# Designing a minibinder against a BrnT family toxin

The target is a BrnT family toxin from Acetobacteraceae.

Target sequence: MIQPVPLRDYSVFTDEGLFSAYYIAYTIRMRYDWDDTKRAANIAKHGVDFTAAEDFEWDVALVIASHSATEPRLVGIAPIRRRLHVLVYSIETRIVRIISLRKANRREAKLYEAQT

Starting binder sequence: MPEDFRRIFRGRFLLVDGDDVARLLVTVAEDRDGVLHVYLRSDPLNPAQRELLPAAVAHAIFGFRMTGR

Structure prediction before any mutation:
């Protein structure tokens, strides 16, 4: 459930010197959701249950964003219990929809380390 | 550097437009009055990458609240 909470102005500053202010009026609680068939397939293929996403370390995650032709998808790279994982997901309203979750490979680990 | 802030969250993003990749760091800092301050630091952005900024800021604020428990 989204409960509106008044937020004061916040300042946005870039290296390019641009400022913008955004008003965020909501406290957002997020939930994980998934297709049960995809959850089972992910376990069979990768040995990882989507429930492990509860331990995904968002505060140190690298998030890859791009324009999607058909569906917005995000790729997050972060530790789960000291092992880097790759989470493919989308966000709609208050739901993180998990598409896949697996351990990061060497290339992905190198990308993460270079960017964090 | 926000020295008087209660809590700080840093969201790291790669903003991808075809072969063009730009790094973005979004810092969300809460002051003692509960007001959020958002700082952006990035590589130069093309117009398509700039269009991703509102989503990245929203995601970073969401990430801040997730980690704030």
């Amino acid at each position: 459930m989204i409960q509106p909470v008044p937020l004061r102005d916040y300042s946005v500053f870039t290296d390019e010197g641009l400022f913008s202010a955004y008003y965020i009026a909501y406290t957002i609680r997020m939930r994980y959701d998934w297709d049960d068939t995809k959850r089972a397939a992910n376990i069979a293929k990768h040995g990882v249950d989507f429930t492990a996403a509860e331990d995904f370390e968002w505060d140190v995650a690298l998030v890859i964003a791009s324009h999607s032709a058909t569906e917005p998808r995000l790729v997050g790279i972060a530790p789960i219990r000291r092992r880097l994982h790759v989470l493919v997901y989308s966000i709609e309203t208050r739901i993180v929809r998990i598409i896949s979750l697996r351990k990061a490979n060497r290339r992905e680990a190198k990308l993460y380390e270079a960017q964090t | 550097m926000p020295e008087d802030f209660r809590r700080i969250f840093r969201g790291r993003f790669l903003l991808v437009d075809g072969d063009d990749v730009a790094r973005l760091l979004v810092t969300v800092a809460e002051d003692r009055d509960g007001v959020l301050h958002v700082y952006l630091r990035s590589d130069p952005l093309n117009p398509a990458q700039r269009e991703l900024l509102p989503a990245a800021v929203a995601h970073a604020i969401f990430g801040f609240r997730m980690t704030g428990r």

All structures here are computer models, so every effect on binding is a prediction rather than a measurement.

## Design 1: R41K

Is R41K predicted to reduce binding to the target? No, binding holds. R41, on the binder's third strand, rests against target D15, whereas lysine only grazes it. The positive charge survives, and the closer contact appears to be worth little. The parent sequence, meaning the best design so far, remains the starting one.

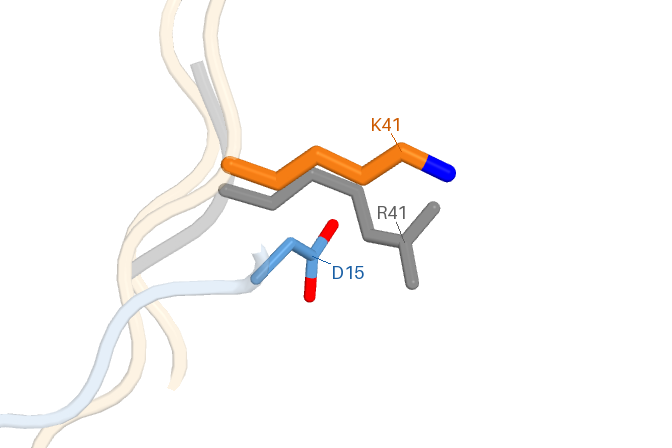
R41K beside target D15, with the old side chain in gray, the new one in orange and the target in blue. Only one of the repeated predictions is pictured each time, with dashes for its possible hydrogen bonds; the text counts only contacts that most of the models share.

## Design 2: R41E

What is the expected affinity change for the R41E variant? None to speak of. Glutamate gives up the contact with target D15, also an acid, and only brushes target M1 and I2. The binder shifts, and its R65 meets target A25. Since even a charge reversal is tolerated, position 41 seems to contribute little. The parent sequence stays.

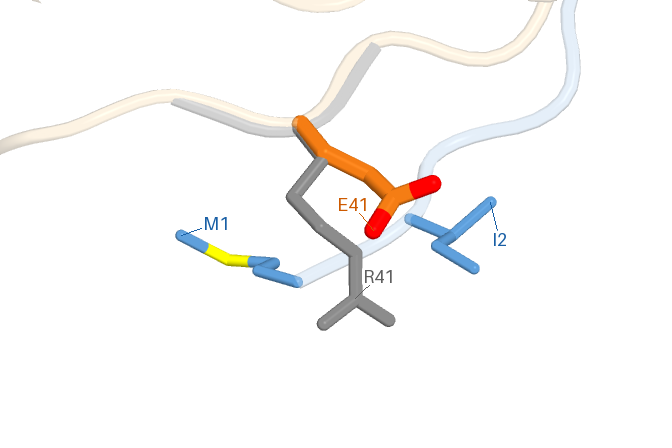
R41E near target M1 and I2, with the old binder laid onto the new pose.

## Design 3: V35R

Which direction does the predicted affinity move with V35R? Upward. V35, on the binder's third strand, has no stable contact with the target. The longer arginine just reaches target D9, and binder Y39 gains a contact with target F13. Attraction between opposite charges may help, as may the new aromatic packing. V35R joins the parent sequence.

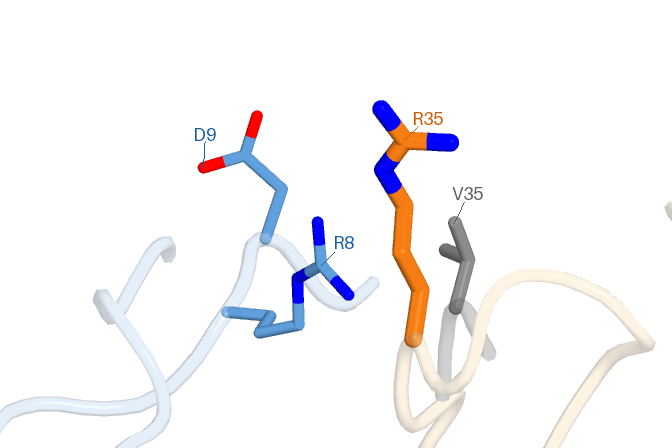
V35R with target R8 and D9.

## Design 4: L40I, L45Y and V57W

True or false: with L40I, L45Y and V57W, the binder is predicted to bind less well than the parent sequence. True, by a wide margin. In the parent, binder L40 lies against target V12 and T14 and forms a backbone hydrogen bond with target F13. The binder's loop residue L45 has no lasting contact, and its helix residue V57 grazes target Y10.

The variant cannot be placed reliably on the target. A bulky tryptophan or a differently branched residue 40 could disturb the fit, but the effects cannot be separated. None is kept.

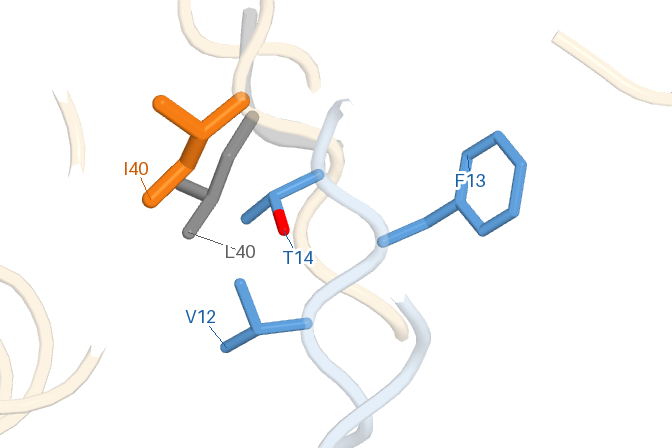
L40I with target V12, F13 and T14.

## Design 5: F62I

Does F62I reduce the computed binding? No, it stays about the same. F62, on the binder's helix, nestles against target M30, W58 and V96. With isoleucine the binder moves, and the side chain meets target I28, M30 and I91. This nonpolar patch seems broad enough to suit either hydrophobic shape. The parent sequence keeps F62.

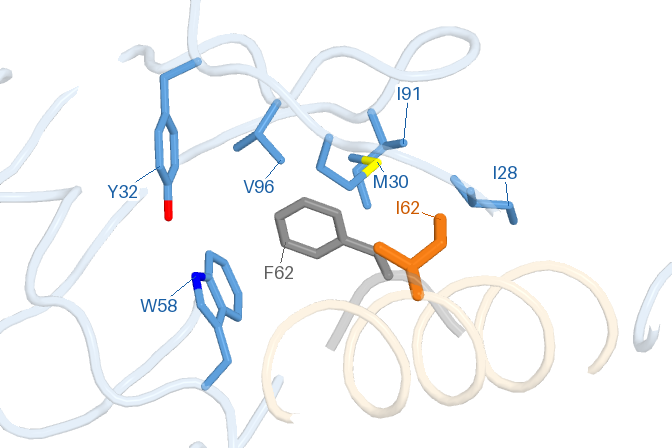
F62I among target I28, M30, Y32, W58, I91 and V96.

## Design 6: L14K, L40F and L45N

What affinity change is expected from L14K, L40F and L45N together? A large decrease. L14, on the binder's first strand, contacts target L62, I64, L111 and Q115 while its backbone pairs with target V63 and A65. Lysine would bring a charge into these mostly nonpolar surroundings.

That is a plausible cause, but binder residue 40 also grows beside target V12 and T14, and the loop changes at 45. No dependable bound structure emerges to settle the matter, and all three are dropped.

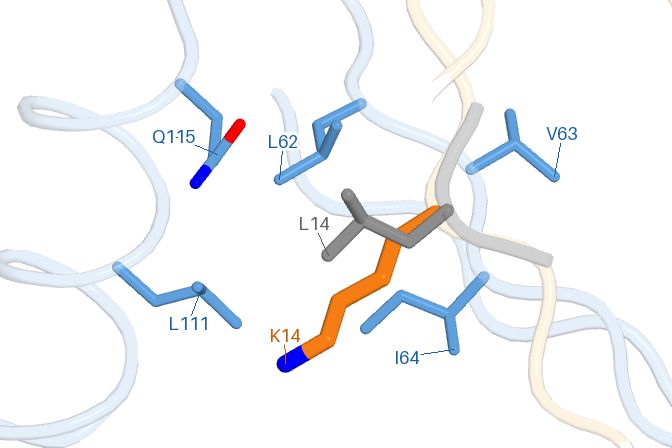
L14K laid onto the earlier design's pose, with target L62, V63, I64, L111 and Q115.

## Design 7: L14G, L52I and P54M

Which way does the modeled affinity go with L14G, L52I and P54M? Sharply downward. Glycine removes the side chain that covers target L62 and I64, and it tends to loosen strands. On the binder's helix, L52 lies along target A65, S66 and H67, while P54 has no consistent contact.

The variant's placement is uncertain. Both designs that replace binder L14 fare badly, which suggests that it matters, though neither isolates it. The parent sequence is unchanged.

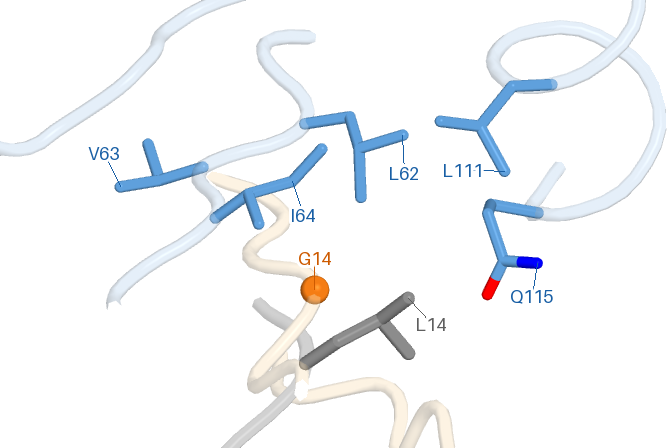
L14G with target L62, V63, I64, L111 and Q115.

## Design 8: T27I, Y39F and L40Q

True or false: with T27I, Y39F and L40Q, predicted binding falls below that of the parent sequence. False; it improves. Binder residue 27, on the second strand, has no stable target contact in either form. Binder F39 meets target F13 as the tyrosine did, so the hydroxyl seems dispensable. Binder Q40 keeps the backbone bond to target F13 and the contact with T14, but leaves V12.

The binder also shifts, parting its R12 from target T116. These contacts do not explain the gain, and no single substitution can take the credit. All three enter the parent sequence.

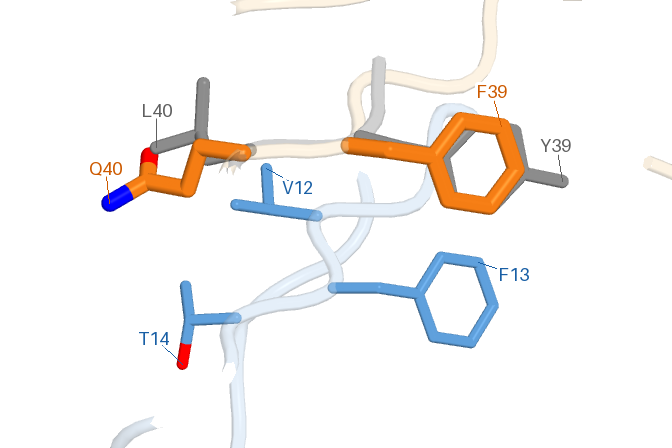
L40Q and Y39F with target V12, F13 and T14.

## Design 9: G34F

Is G34F expected to weaken binding? Yes, greatly. G34, on the binder's third strand, makes only glancing contact with target Y23, and the phenylalanine variant has no convincing docked arrangement. There may be no room for a ring, or the fold may need backbone angles that glycine adopts most easily. G34 stays.

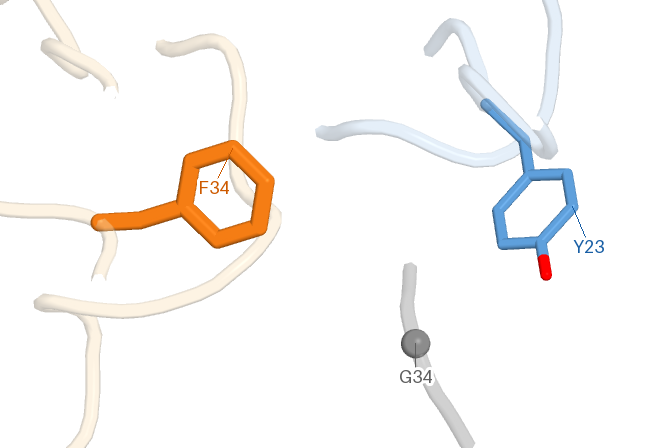
G34F laid onto the earlier design's pose, near target Y23.

## Design 10: E51H

What is the expected affinity change for E51H? A decrease. E51, on the binder's helix, lightly touches target H67, and histidine loses that touch. As the binder shifts, its F39 leaves target F13, and its A48 trades a hydrogen bond to target H67 for simple packing.

Binder R12 regains target T116, and binder V16 adds a backbone bond with target H67, but these apparently do not compensate. The substitution is not kept.

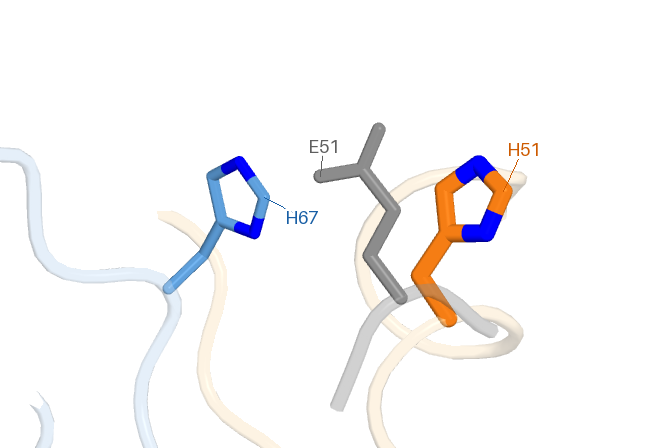
E51H beside target H67.

## Design 11: V16F

Where does V16F take the predicted affinity? Far downward. V16, on the binder's first strand, pairs its backbone with target A65 and leans on target S66. Phenylalanine keeps both interactions and adds target I64, so the local contacts do not account for the loss. The binder does move, perhaps because the ring forces a poorer overall fit. The parent sequence retains V16.

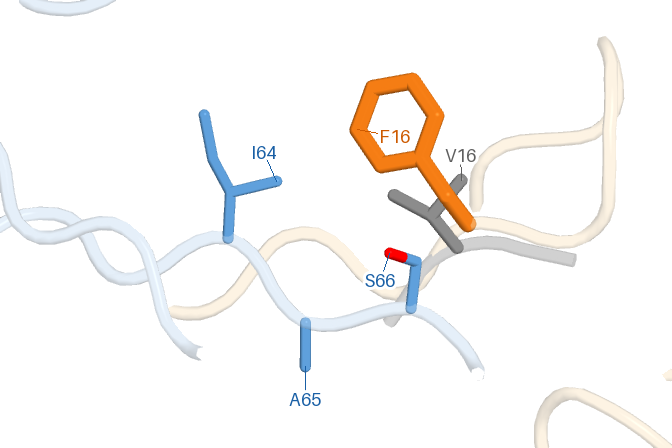
V16F with target I64, A65 and S66.

## Design 12: G34I, V38T and D43E

True or false: G34I, V38T and D43E leave the binder with weaker computed binding than the parent sequence. True, much weaker. V38, on the binder's third strand, sits against target Y10 and V12, with backbone bonds to target S11 and F13. Threonine has a similar shape but is more polar. Binder D43, in a loop, has no regular partner on the target.

The variant yields no trustworthy complex. Given the result for G34F, losing the binder's glycine near target Y23 is a reasonable suspect, though unproven here. None carries forward.

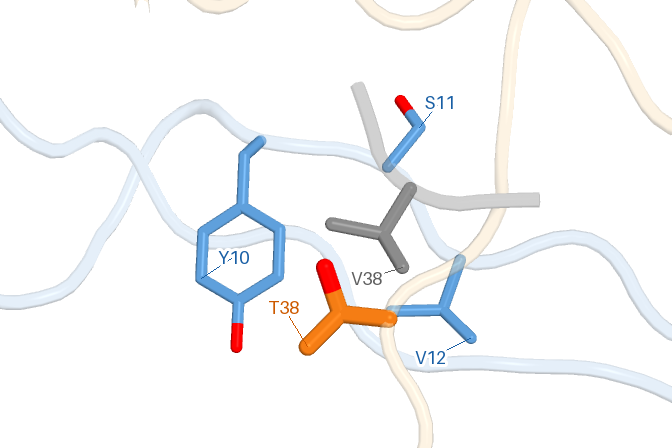
V38T laid onto the earlier design's pose, with target Y10, S11 and V12.

## Design 13: E51Q

Does E51Q reduce predicted binding? No, binding holds. Glutamine brushes target H67 just as glutamate does. The negative charge therefore looks unnecessary, and the setback with histidine more likely reflects the ring's shape or the accompanying movement of the binder. The parent sequence keeps E51.

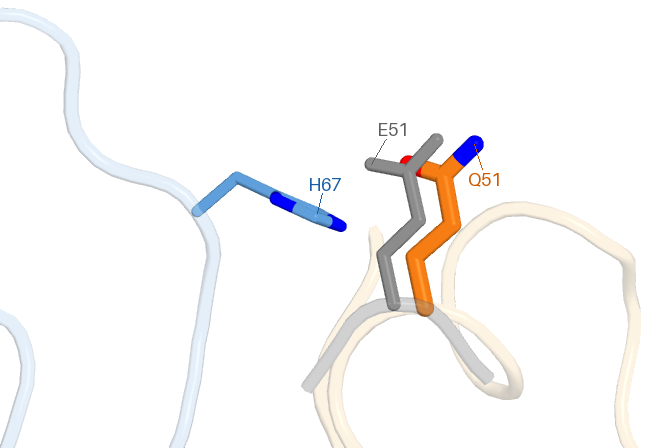
E51Q beside target H67.

## Design 14: R12I, R41Y and A48N

How is affinity expected to change with R12I, R41Y and A48N? It drops steeply. On the binder's first strand, I12 keeps the backbone bond with target V63 and adds contacts with target L62 and T116. On the helix, N48 preserves alanine's backbone hydrogen bond to target H67. Binder Y41 loses the salt bridge that R41 makes with target D15 in this parent, and a shift separates binder R23 from target Q115.

Position 41 tolerates a charge reversal in design 2, so the lost salt bridge is a doubtful explanation on its own. The cause remains open, and all three are discarded.

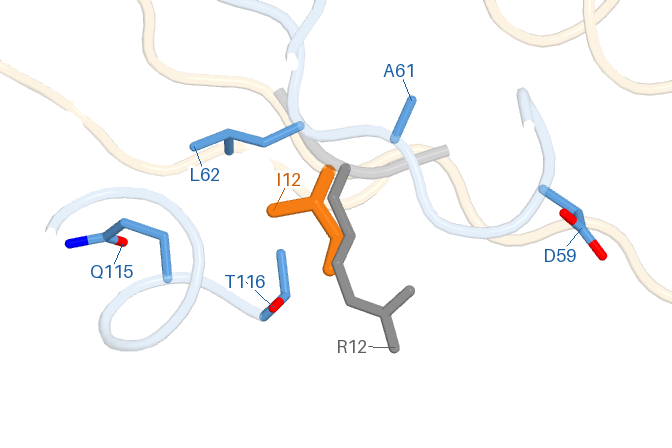
R12I with target D59, A61, L62, Q115 and T116.

## Design 15: H59S

Which direction does the computed affinity move with H59S? Strongly upward. H59, on the binder's helix, presses against target W58, V63, Y89 and I91 and hydrogen-bonds to Y89. Serine keeps only the hydrogen bond. The binder resettles, bringing its L52 and A55 onto target P72 and its A58 onto target I91. In exchange, binder L14, V16 and R23 lose their packing against target L111, S66 and Q115, respectively.

A likely reading is that histidine props the helix away, whereas the small serine satisfies the same polar partner and lets its neighbors fit more snugly. H59S joins the parent sequence.

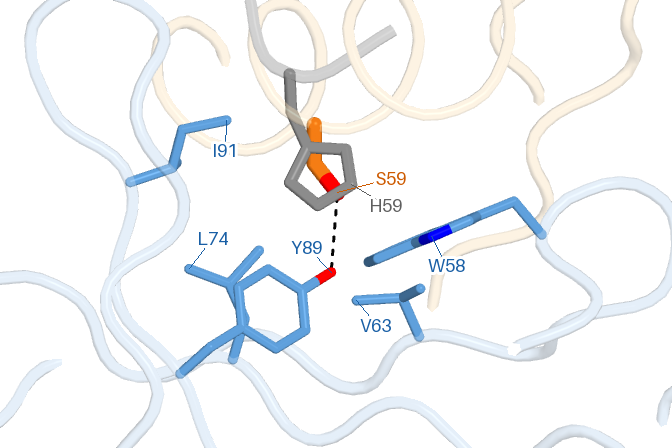
H59S among target W58, V63, L74, Y89 and I91.

## Design 16: L25F, L52I and R65E

True or false: with L25F, L52I and R65E, the binder no longer matches the parent sequence in modeled affinity. False; the two are about level. Binder residue 25 has no lasting target contact either way. Binder I52 keeps target A65, S66 and H67 but loses P72. Binder E65 stays against target M30, and its negative charge allows a salt bridge with target R8.

Binder V16 and Q40 gain backbone bonds with target H67 and F13, respectively, while binder A48 swaps its hydrogen bond to H67 for packing. Gains and losses may cancel. The parent sequence stands.

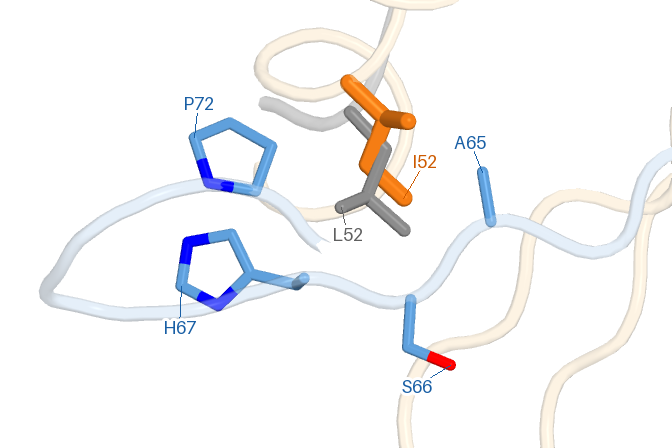
L52I with target A65, S66, H67 and P72.

## Design 17: L25R

Is L25R predicted to cost any binding? No, there is little difference. Neither leucine nor arginine at this position on the binder's second strand engages the target consistently, which probably explains why the added charge is tolerated even though the binder shifts. L25 is retained.

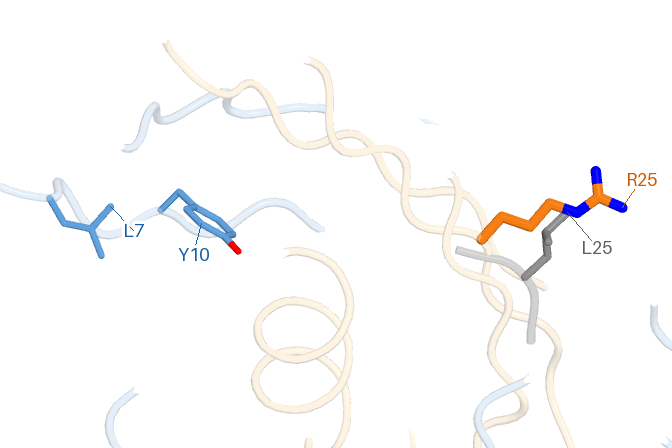
L25R with target L7 and Y10.

## Design 18: R12Y, R41Y and S59K

What is the expected affinity change with R12Y, R41Y and S59K? A large decrease. In the parent sequence, binder R12 pairs its backbone with target V63, binder R41 now has no stable contact, and binder S59 hydrogen-bonds to target Y89.

The variant cannot be positioned with confidence. A long, charged lysine seems ill suited to the largely nonpolar site that favors serine over histidine, although the tyrosines may contribute. None is adopted.

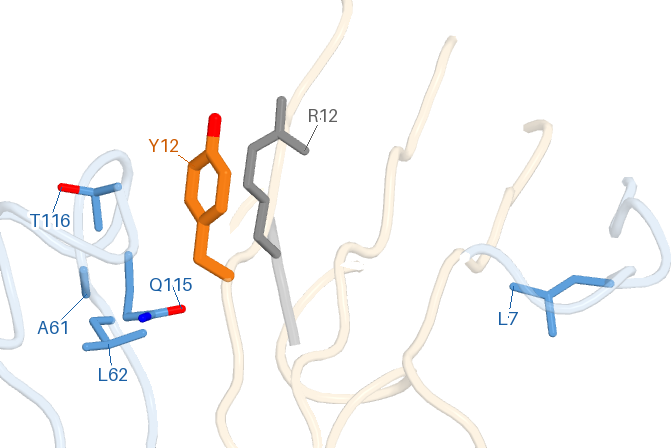
R12Y with target L7, A61, L62, Q115 and T116.

## What does this target want from a binder?

The best overall is design 15, which carries T27I, V35R, Y39F, L40Q and H59S and is predicted to bind far better than the starting binder.

Final sequence: MPEDFRRIFRGRFLLVDGDDVARLLVIVAEDRDGRLHVFQRSDPLNPAQRELLPAAVASAIFGFRMTGR

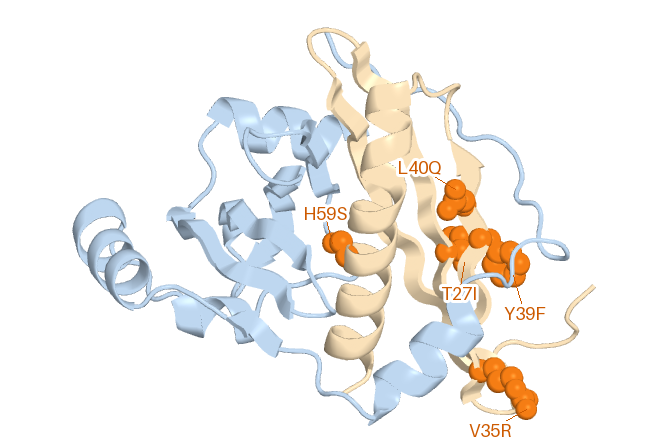
The whole final complex, with the target in pale blue, the binder in pale orange and side chains that differ from the start as orange spheres.

The final interface is modeled with confidence and rests mainly on a strand and a helix. In the strand, binder R12, L14 and V16 form backbone bonds with target V63 and A65. The predictions favor valine over a bulky ring at 16 and, less directly, a nonpolar leucine at 14 to cover target L62 and I64.

On the helix, the clearest preference is for a small hydrogen-bonding residue at 59, facing target Y89. Around it, nonpolar binder L52 and A55 meet target P72, and binder A58 meets target I91. Binder F62 and M66 cover the hydrophobic patch around target M30, Y32 and W58, with isoleucine tolerated at 62 in an earlier parent.

The predictions also favor arginine at binder position 35 and the combination of I27, F39 and Q40, although none is among the final model's main contacts. They argue against a large residue in place of binder G34, histidine at 51 and, tentatively, lysine at 14 or 59 and glycine at 14. Overall they reward a close fit of strand and helix, which a smaller side chain can sometimes serve better than a larger one with more contacts of its own.